Scientist: The target is a toxin from Sulfolobaceae: MILDSSAIASFFFRDNFTDKVIKIIEGSDEDFLTLDLAFAEVSNVAWKRIVIFNDDYNITLEQLKNALDFIEKLCKIVYVKDITMEAINLAVQEKLPFYDSAFLYLAIKEGTKLLTTDLKLFNKLNDKLKNYVIVPE

The starting nanobody, numbered sequentially, is: QVQLQESGGGLVQAGGSLRLSCAASGNSISNDIVGWYRQAPGKEREFVAAIFWDGRTYYADSVKGRFTISRDNAKNTVYLQMNSLKPEDTAVYYCASNAPRYWGQGTQVTVSS

Computed backbone of the complex, before any changes:
Amino acid sequence: MILDSSAIASFFFRDNFTDKVIKIIEGSDEDFLTLDLAFAEVSNVAWKRIVIFNDDYNITLEQLKNALDFIEKLCKIVYVKDITMEAINLAVQEKLPFYDSAFLYLAIKEGTKLLTTDLKLFNKLNDKLKNYVIVPE
Amino acid sequence: QVQLQESGGGLVQAGGSLRLSCAASGNSISNDIVGWYRQAPGKEREFVAAIFWDGRTYYADSVKGRFTISRDNAKNTVYLQMNSLKPEDTAVYYCASNAPRYWGQGTQVTVSS
């Protein structure tokens, strides 16, 4: 199972998807994979929560520490540099942001599904690509 | 429902060629992403190549320039042409449609020195 940054962030920082994301992650027997990009993206979520939404500094940094530990210790990390050319080709052809296409290409390459909370991304996908994506319901 | 059957595997000397076929039944795969994966003994399954519904192709770095994936929608079949084979290409080769949903049973490829 590929975890995108939105799913990891939902698990650790709490949002409307958190309870469903927890059920999917904790109920899975699959190995978890993600991109090294996830370290930067979950850190940006913590920044946004503190600076934009005025969330508590100490609580948010503890959640970030837990998210970073999860990525490092419980996920197989794939490096964006190893899939850049395939990901950019997918992004251009499907008219998707590069970051989303990198996670989506990783799901195709690994023969598995991408877990995301990004409903806007999911709704934009070609119906054939939706077969590679799980959204919390 | 889609059922996939691989064929064309066998024993070949290094530098040789093989053509694998992935024949689909039950439903058309012309609108699907179809991929080839391989698994050597004691190793994890790895990606080889994929072909999209519009003919776009993606390859693992280890096979670029040697392998070609193609499709014949009239025969509901996807092919893997494997050239310049190396002992490292020895594996069971699987085709998949809408992975992880539909997988074939695999075909053995053995490349001797």

Colleague: The structures and binding effects, however plausible, are computed rather than measured.

Scientist: Does changing the binder's Tyr58 to Asp leave binding unchanged?

Colleague: No, predicted binding drops sharply, with no reliable docking. In CDR2, Tyr58 rests against the target's Glu86, Asn89 and Tyr105, hydrogen-bonding to Asn89 and the Leu90 backbone. Aspartate is probably too short, and brings negative charge near Glu86.

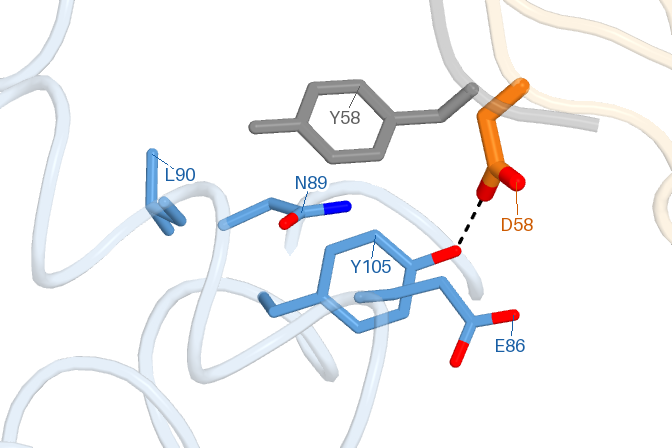
Tyr58 to Asp beside target Glu86, Asn89, Leu90 and Tyr105, with the old side chain gray, the new orange and target residues blue. Dashes in these pictures mark polar contacts in a single prediction; the discussion ignores those that don't recur across predictions.

Scientist: How is the thermodynamic favourability of binding affected by Trp53 to Val with Pro100 to Glu?

Colleague: It falls steeply in the prediction, and placement becomes uncertain. CDR2's Trp53 covers the target's Asn126, Lys128 and Leu129, while CDR3's Pro100 meets target Gly111, Thr112 and Lys113. Valine's smaller surface or glutamate's charge could be responsible.

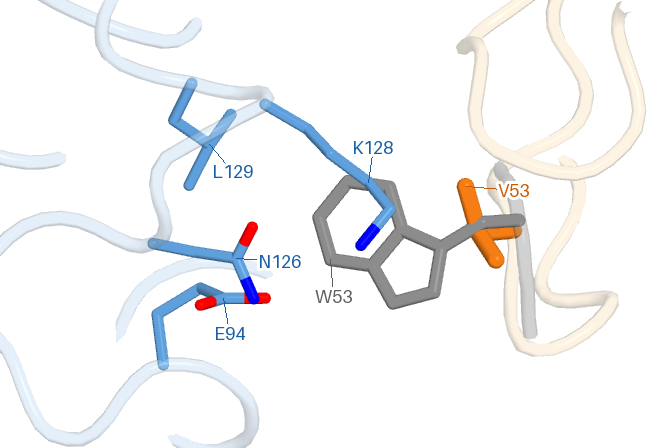
Trp53 to Val, overlaid on the reference pose, near target Asn126, Lys128 and Leu129.

Scientist: Could you check whether Ile33 to Thr with Tyr58 to Phe gives the target a stronger partner?

Colleague: No, a far weaker one is predicted, without a dependable pose. CDR1's Ile33 nestles against the target's Ile108 and Tyr132, where threonine is less hydrophobic. Phenylalanine keeps the ring at 58 but lacks its hydrogen-bonding hydroxyl. Either loss might matter.

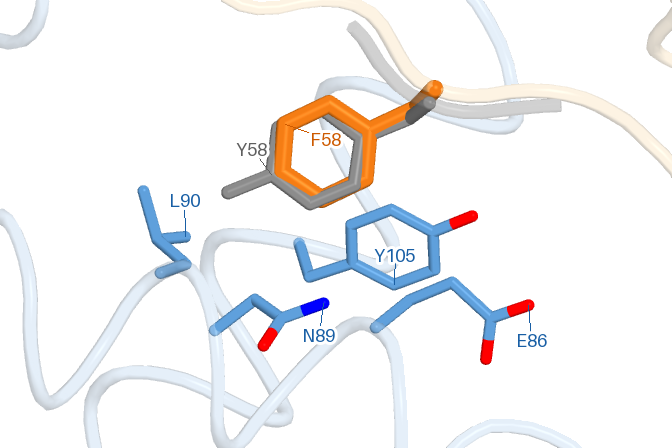
Tyr58 to Phe beside target Glu86, Asn89, Leu90 and Tyr105.

Scientist: What does Asn31 to Asp with Pro100 to Trp do to binding?

Colleague: It strengthens predicted binding, so this candidate becomes the reference. CDR1's Asn31 already touches the target's Lys128, and aspartate adds a salt bridge. Trp100 gives up target Lys113, keeps Gly111 and Thr112, reaches Ile108 and Tyr132, and hydrogen-bonds to the Thr112 backbone. The binder's Phe52 also gains Ile108. Charge pairing and broader packing may both contribute.

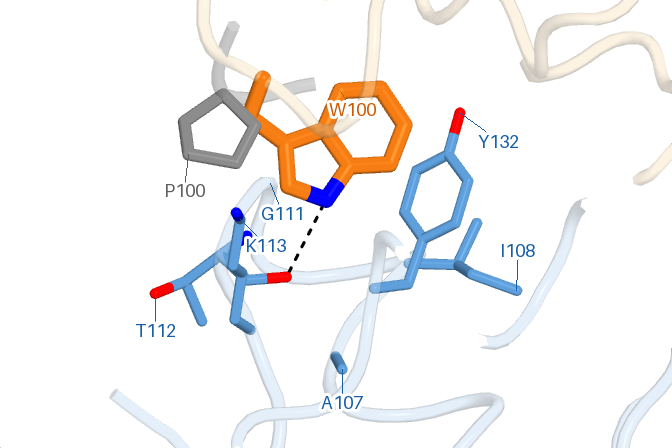
Pro100 to Trp among target Ile108, Gly111, Thr112, Lys113 and Tyr132.

Scientist: Does Phe52 to Gln with Ala99 to Ile leave binding unchanged?

Colleague: No, modelled binding plunges, and no convincing complex emerges. CDR2's Phe52 lies on the target's hydrophobic Leu90 and Ile108, an unlikely home for glutamine. CDR3's Ala99 sits against target Asn131 and Tyr132, with a backbone hydrogen bond to the latter that a branched side chain might disturb.

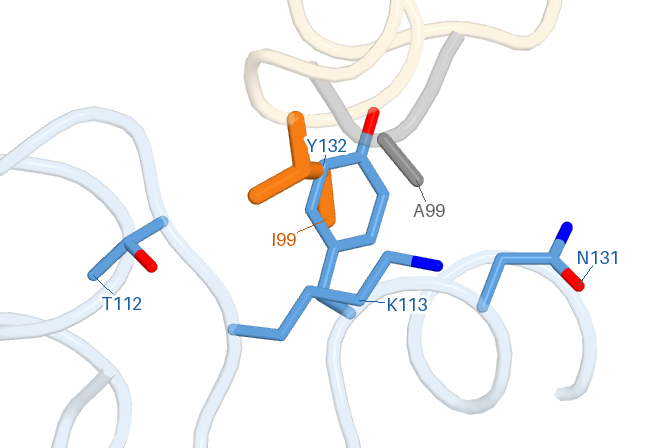
Ala99 to Ile, overlaid on the reference pose, near target Asn131 and Tyr132.

Scientist: How is the favourability of binding affected by Phe52 to His with Trp53 to Asn?

Colleague: It is predicted to go far down, leaving the pose unresolved. Both replacements make CDR2 smaller and more polar, plausibly sacrificing packing against the target's Leu90 and Ile108 on one side, and Lys128 and Leu129 on the other.

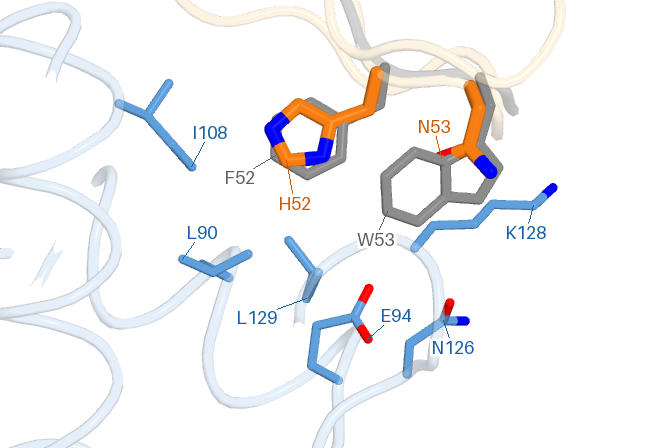
Phe52 to His and Trp53 to Asn, overlaid on the reference pose, near target Leu90, Ile108, Lys128 and Leu129.

Scientist: Does Tyr58 to Asn give the target a stronger partner than the reference?

Colleague: No, a much weaker one in the prediction, with no trustworthy placement. Asparagine is neutral, so repulsion from the target's Glu86 cannot be the whole story at this position. Tyrosine's reach and ring, contacting target Asn89 and Tyr105, seem important.

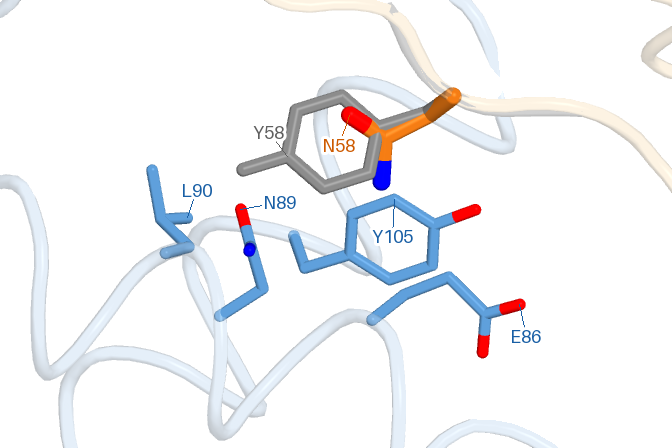
Tyr58 to Asn, overlaid on the reference pose, near target Glu86, Asn89, Leu90 and Tyr105.

Scientist: What does Ile33 to Asp with Ala99 to Tyr do to binding?

Colleague: It greatly weakens expected binding, and docking is uncertain. Both original residues form backbone hydrogen bonds to the target's Tyr132. Aspartate would put charge beside hydrophobic target Ile108, while tyrosine may overcrowd alanine's spot.

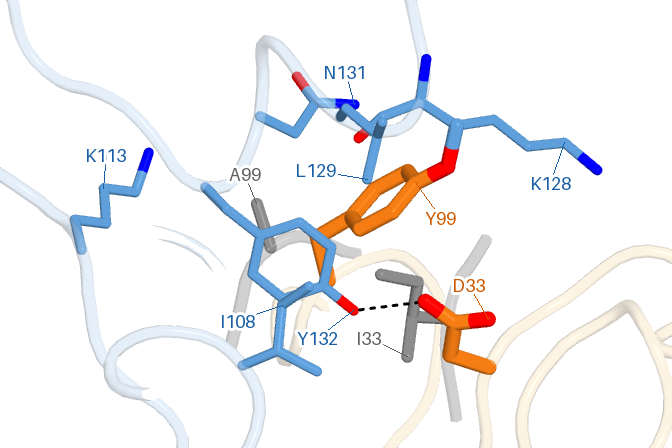
Ile33 to Asp and Ala99 to Tyr near target Ile108, Asn131 and Tyr132.

Scientist: Does Ala99 to Val with Trp100 to Leu leave binding unchanged?

Colleague: No, computed binding falls a long way, without a credible pose. Valine adds branching beside the target's Asn131 and Tyr132, while leucine lacks the flat ring spanning target Ile108, Gly111, Thr112 and Tyr132. Their effects cannot be separated.

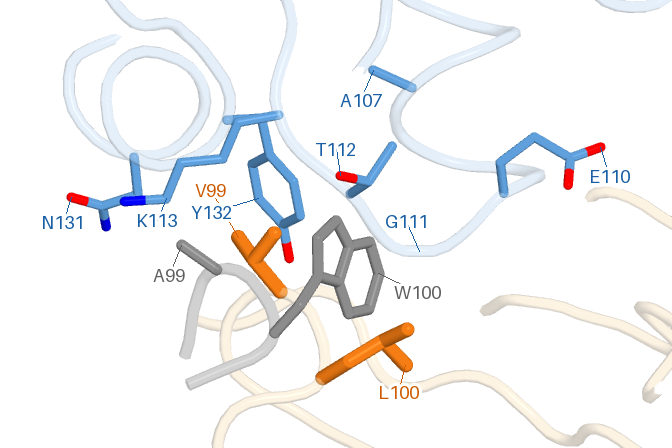
Ala99 to Val and Trp100 to Leu near target Gly111, Thr112, Asn131 and Tyr132.

Scientist: How does Trp53 to Tyr affect the favourability of binding?

Colleague: It drops heavily in the prediction, and the nanobody docks differently. Tryptophan lies against the target's Lys128 and Leu129, whereas tyrosine ends up at target Gly27 and Ser28. Aromatic character alone appears insufficient; the larger indole may be needed.

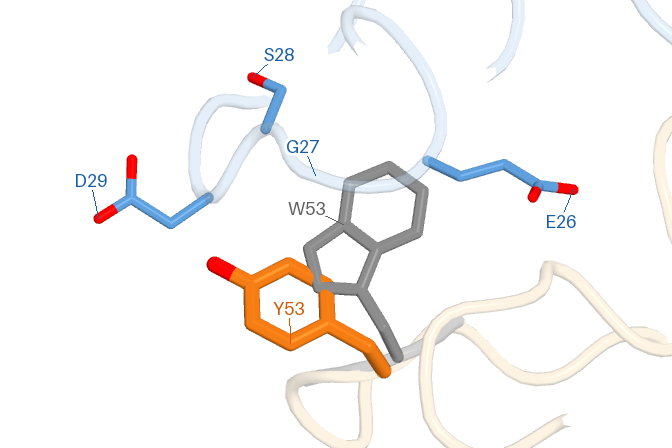
Trp53 to Tyr, with the reference overlaid on the candidate's pose, near target Gly27 and Ser28.

Scientist: Could you check whether Ala50 to Ser with Tyr59 to Phe makes a stronger partner?

Colleague: No, a weaker one is predicted. Before and after, these CDR2 positions only graze the target, 50 at Ile108 and 59 at Glu86. The binder's Trp103 gains contact with target Gly111, but the contacts don't explain the decline.

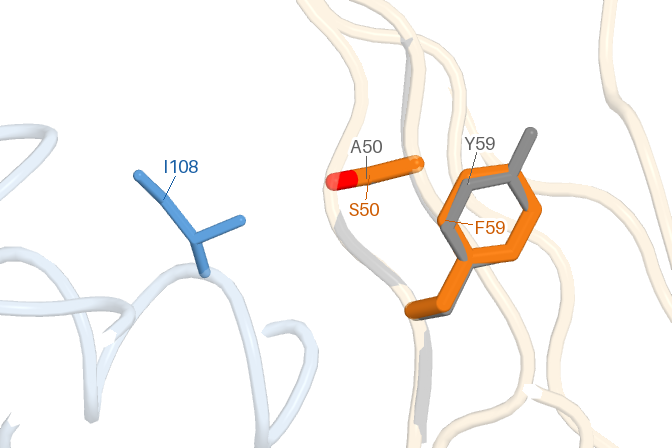
Ala50 to Ser and Tyr59 to Phe, with target Ile108.

Scientist: What does Asp31 to Arg with Ala99 to Val do to binding?

Colleague: It weakens predicted binding severely, leaving no reliable arrangement. Arginine swaps the salt-bridge partner of the target's Lys128 for a like charge. Valine may again crowd target Tyr132, so charge reversal can't take all the blame.

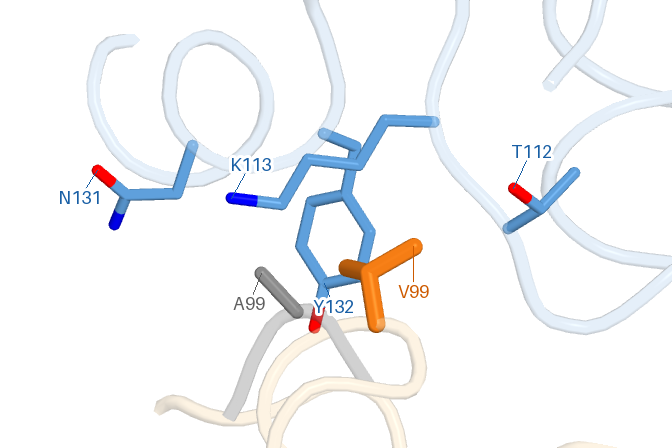
Ala99 to Val, overlaid on the reference pose, near target Asn131 and Tyr132.

Scientist: Does Asn98 to Gly with Trp100 to Phe leave binding unchanged?

Colleague: Yes, roughly unchanged in the prediction, and the reference stays. CDR3's Asn98 only brushes the target's Tyr132, and glycine makes no lasting contact. Phe100 keeps tryptophan's packing partners but loses the hydrogen bond to target Thr112, while binder Trp103 gains target Gly111. The ring may matter more than that bond.

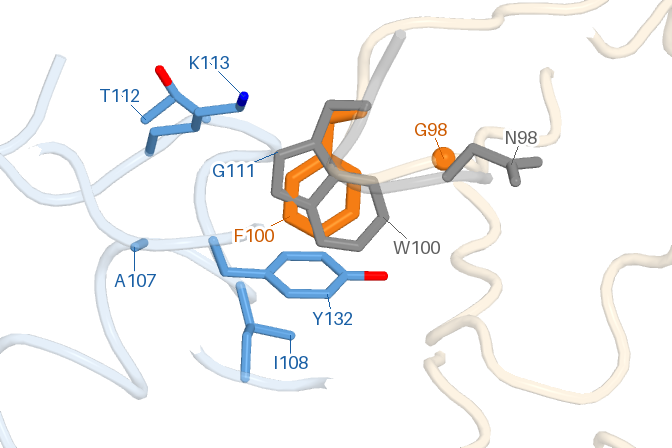
Asn98 to Gly and Trp100 to Phe near target Ile108, Gly111, Thr112 and Tyr132.

Scientist: How is the favourability of binding affected by Arg101 to Lys?

Colleague: It goes up in the prediction, and this candidate becomes the reference. Neither positive side chain at this CDR3 position touches the target consistently, so contacts leave the gain unexplained.

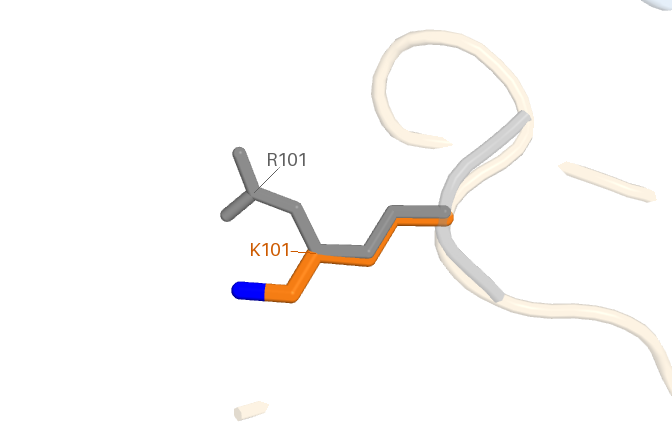
Arg101 to Lys, with no target residue close enough to draw.

Scientist: Does Asp32 to Tyr with Phe52 to Ser give the target a stronger partner?

Colleague: No, a far weaker one is expected. CDR1's Asp32 skims the target's Tyr132, and tyrosine instead meets Asn131. Ser52 loses target Leu90 and Ile108. Binder Tyr37 gains a hydrogen bond to the target's Gly111 backbone, but binder Tyr58 loses Glu86 and Asn89, suggesting that the CDR2 side loosens.

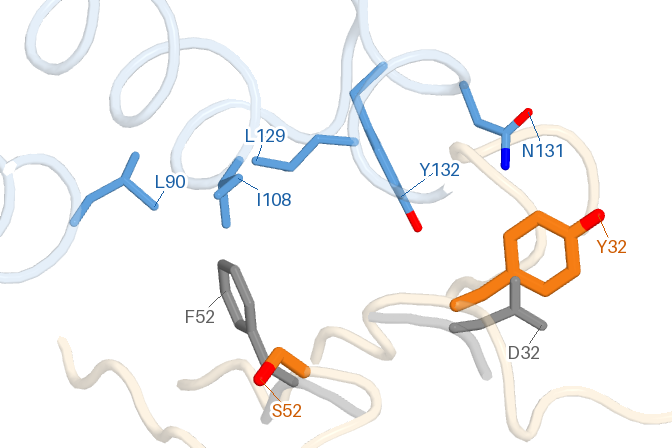
Asp32 to Tyr and Phe52 to Ser near target Leu90, Ile108, Asn131 and Tyr132.

Scientist: Which design comes out best overall?

Colleague: The one carrying Asn31 to Asp, Pro100 to Trp and Arg101 to Lys, predicted to bind far better than the start, with a confidently modelled interface: QVQLQESGGGLVQAGGSLRLSCAASGNSISDDIVGWYRQAPGKEREFVAAIFWDGRTYYADSVKGRFTISRDNAKNTVYLQMNSLKPEDTAVYYCASNAWKYWGQGTQVTVSS

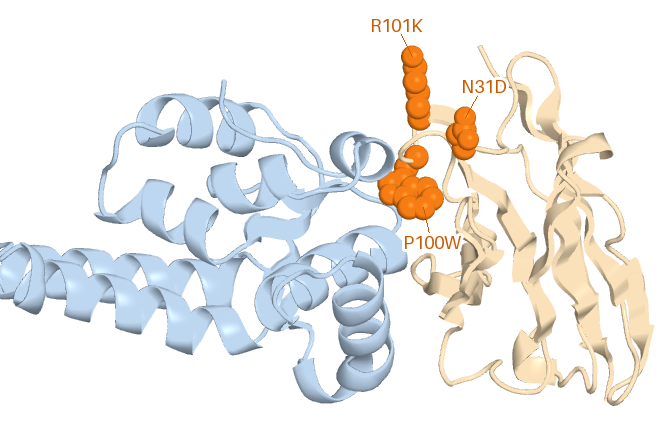
The final complex, target pale blue and binder pale orange, with side chains that differ from the start as orange spheres.

Scientist: What does this target want from a binder?

Colleague: The predictions favor tyrosine at binder position 58, packing and hydrogen-bonding around target Asn89, and tryptophan at 53, over target Lys128 and Leu129. Single replacements support both.

From paired replacements, they more tentatively favor hydrophobic Ile33 and Phe52 against target Ile108, small Ala99 beside target Tyr132, an aromatic ring at 100, and Asp31 opposite target Lys128. Lys101 is preferred for unclear reasons. The binder's salt bridges from Glu44, Arg56 and Lys64 to target Lys76, Glu94 and Glu86 remain untested, as do its framework contacts through Tyr37, Arg45 and Phe47.

They suggest avoiding smaller side chains at 53 and 58, polar ones at 33 and 52, bulk at 99 and positive charge at 31.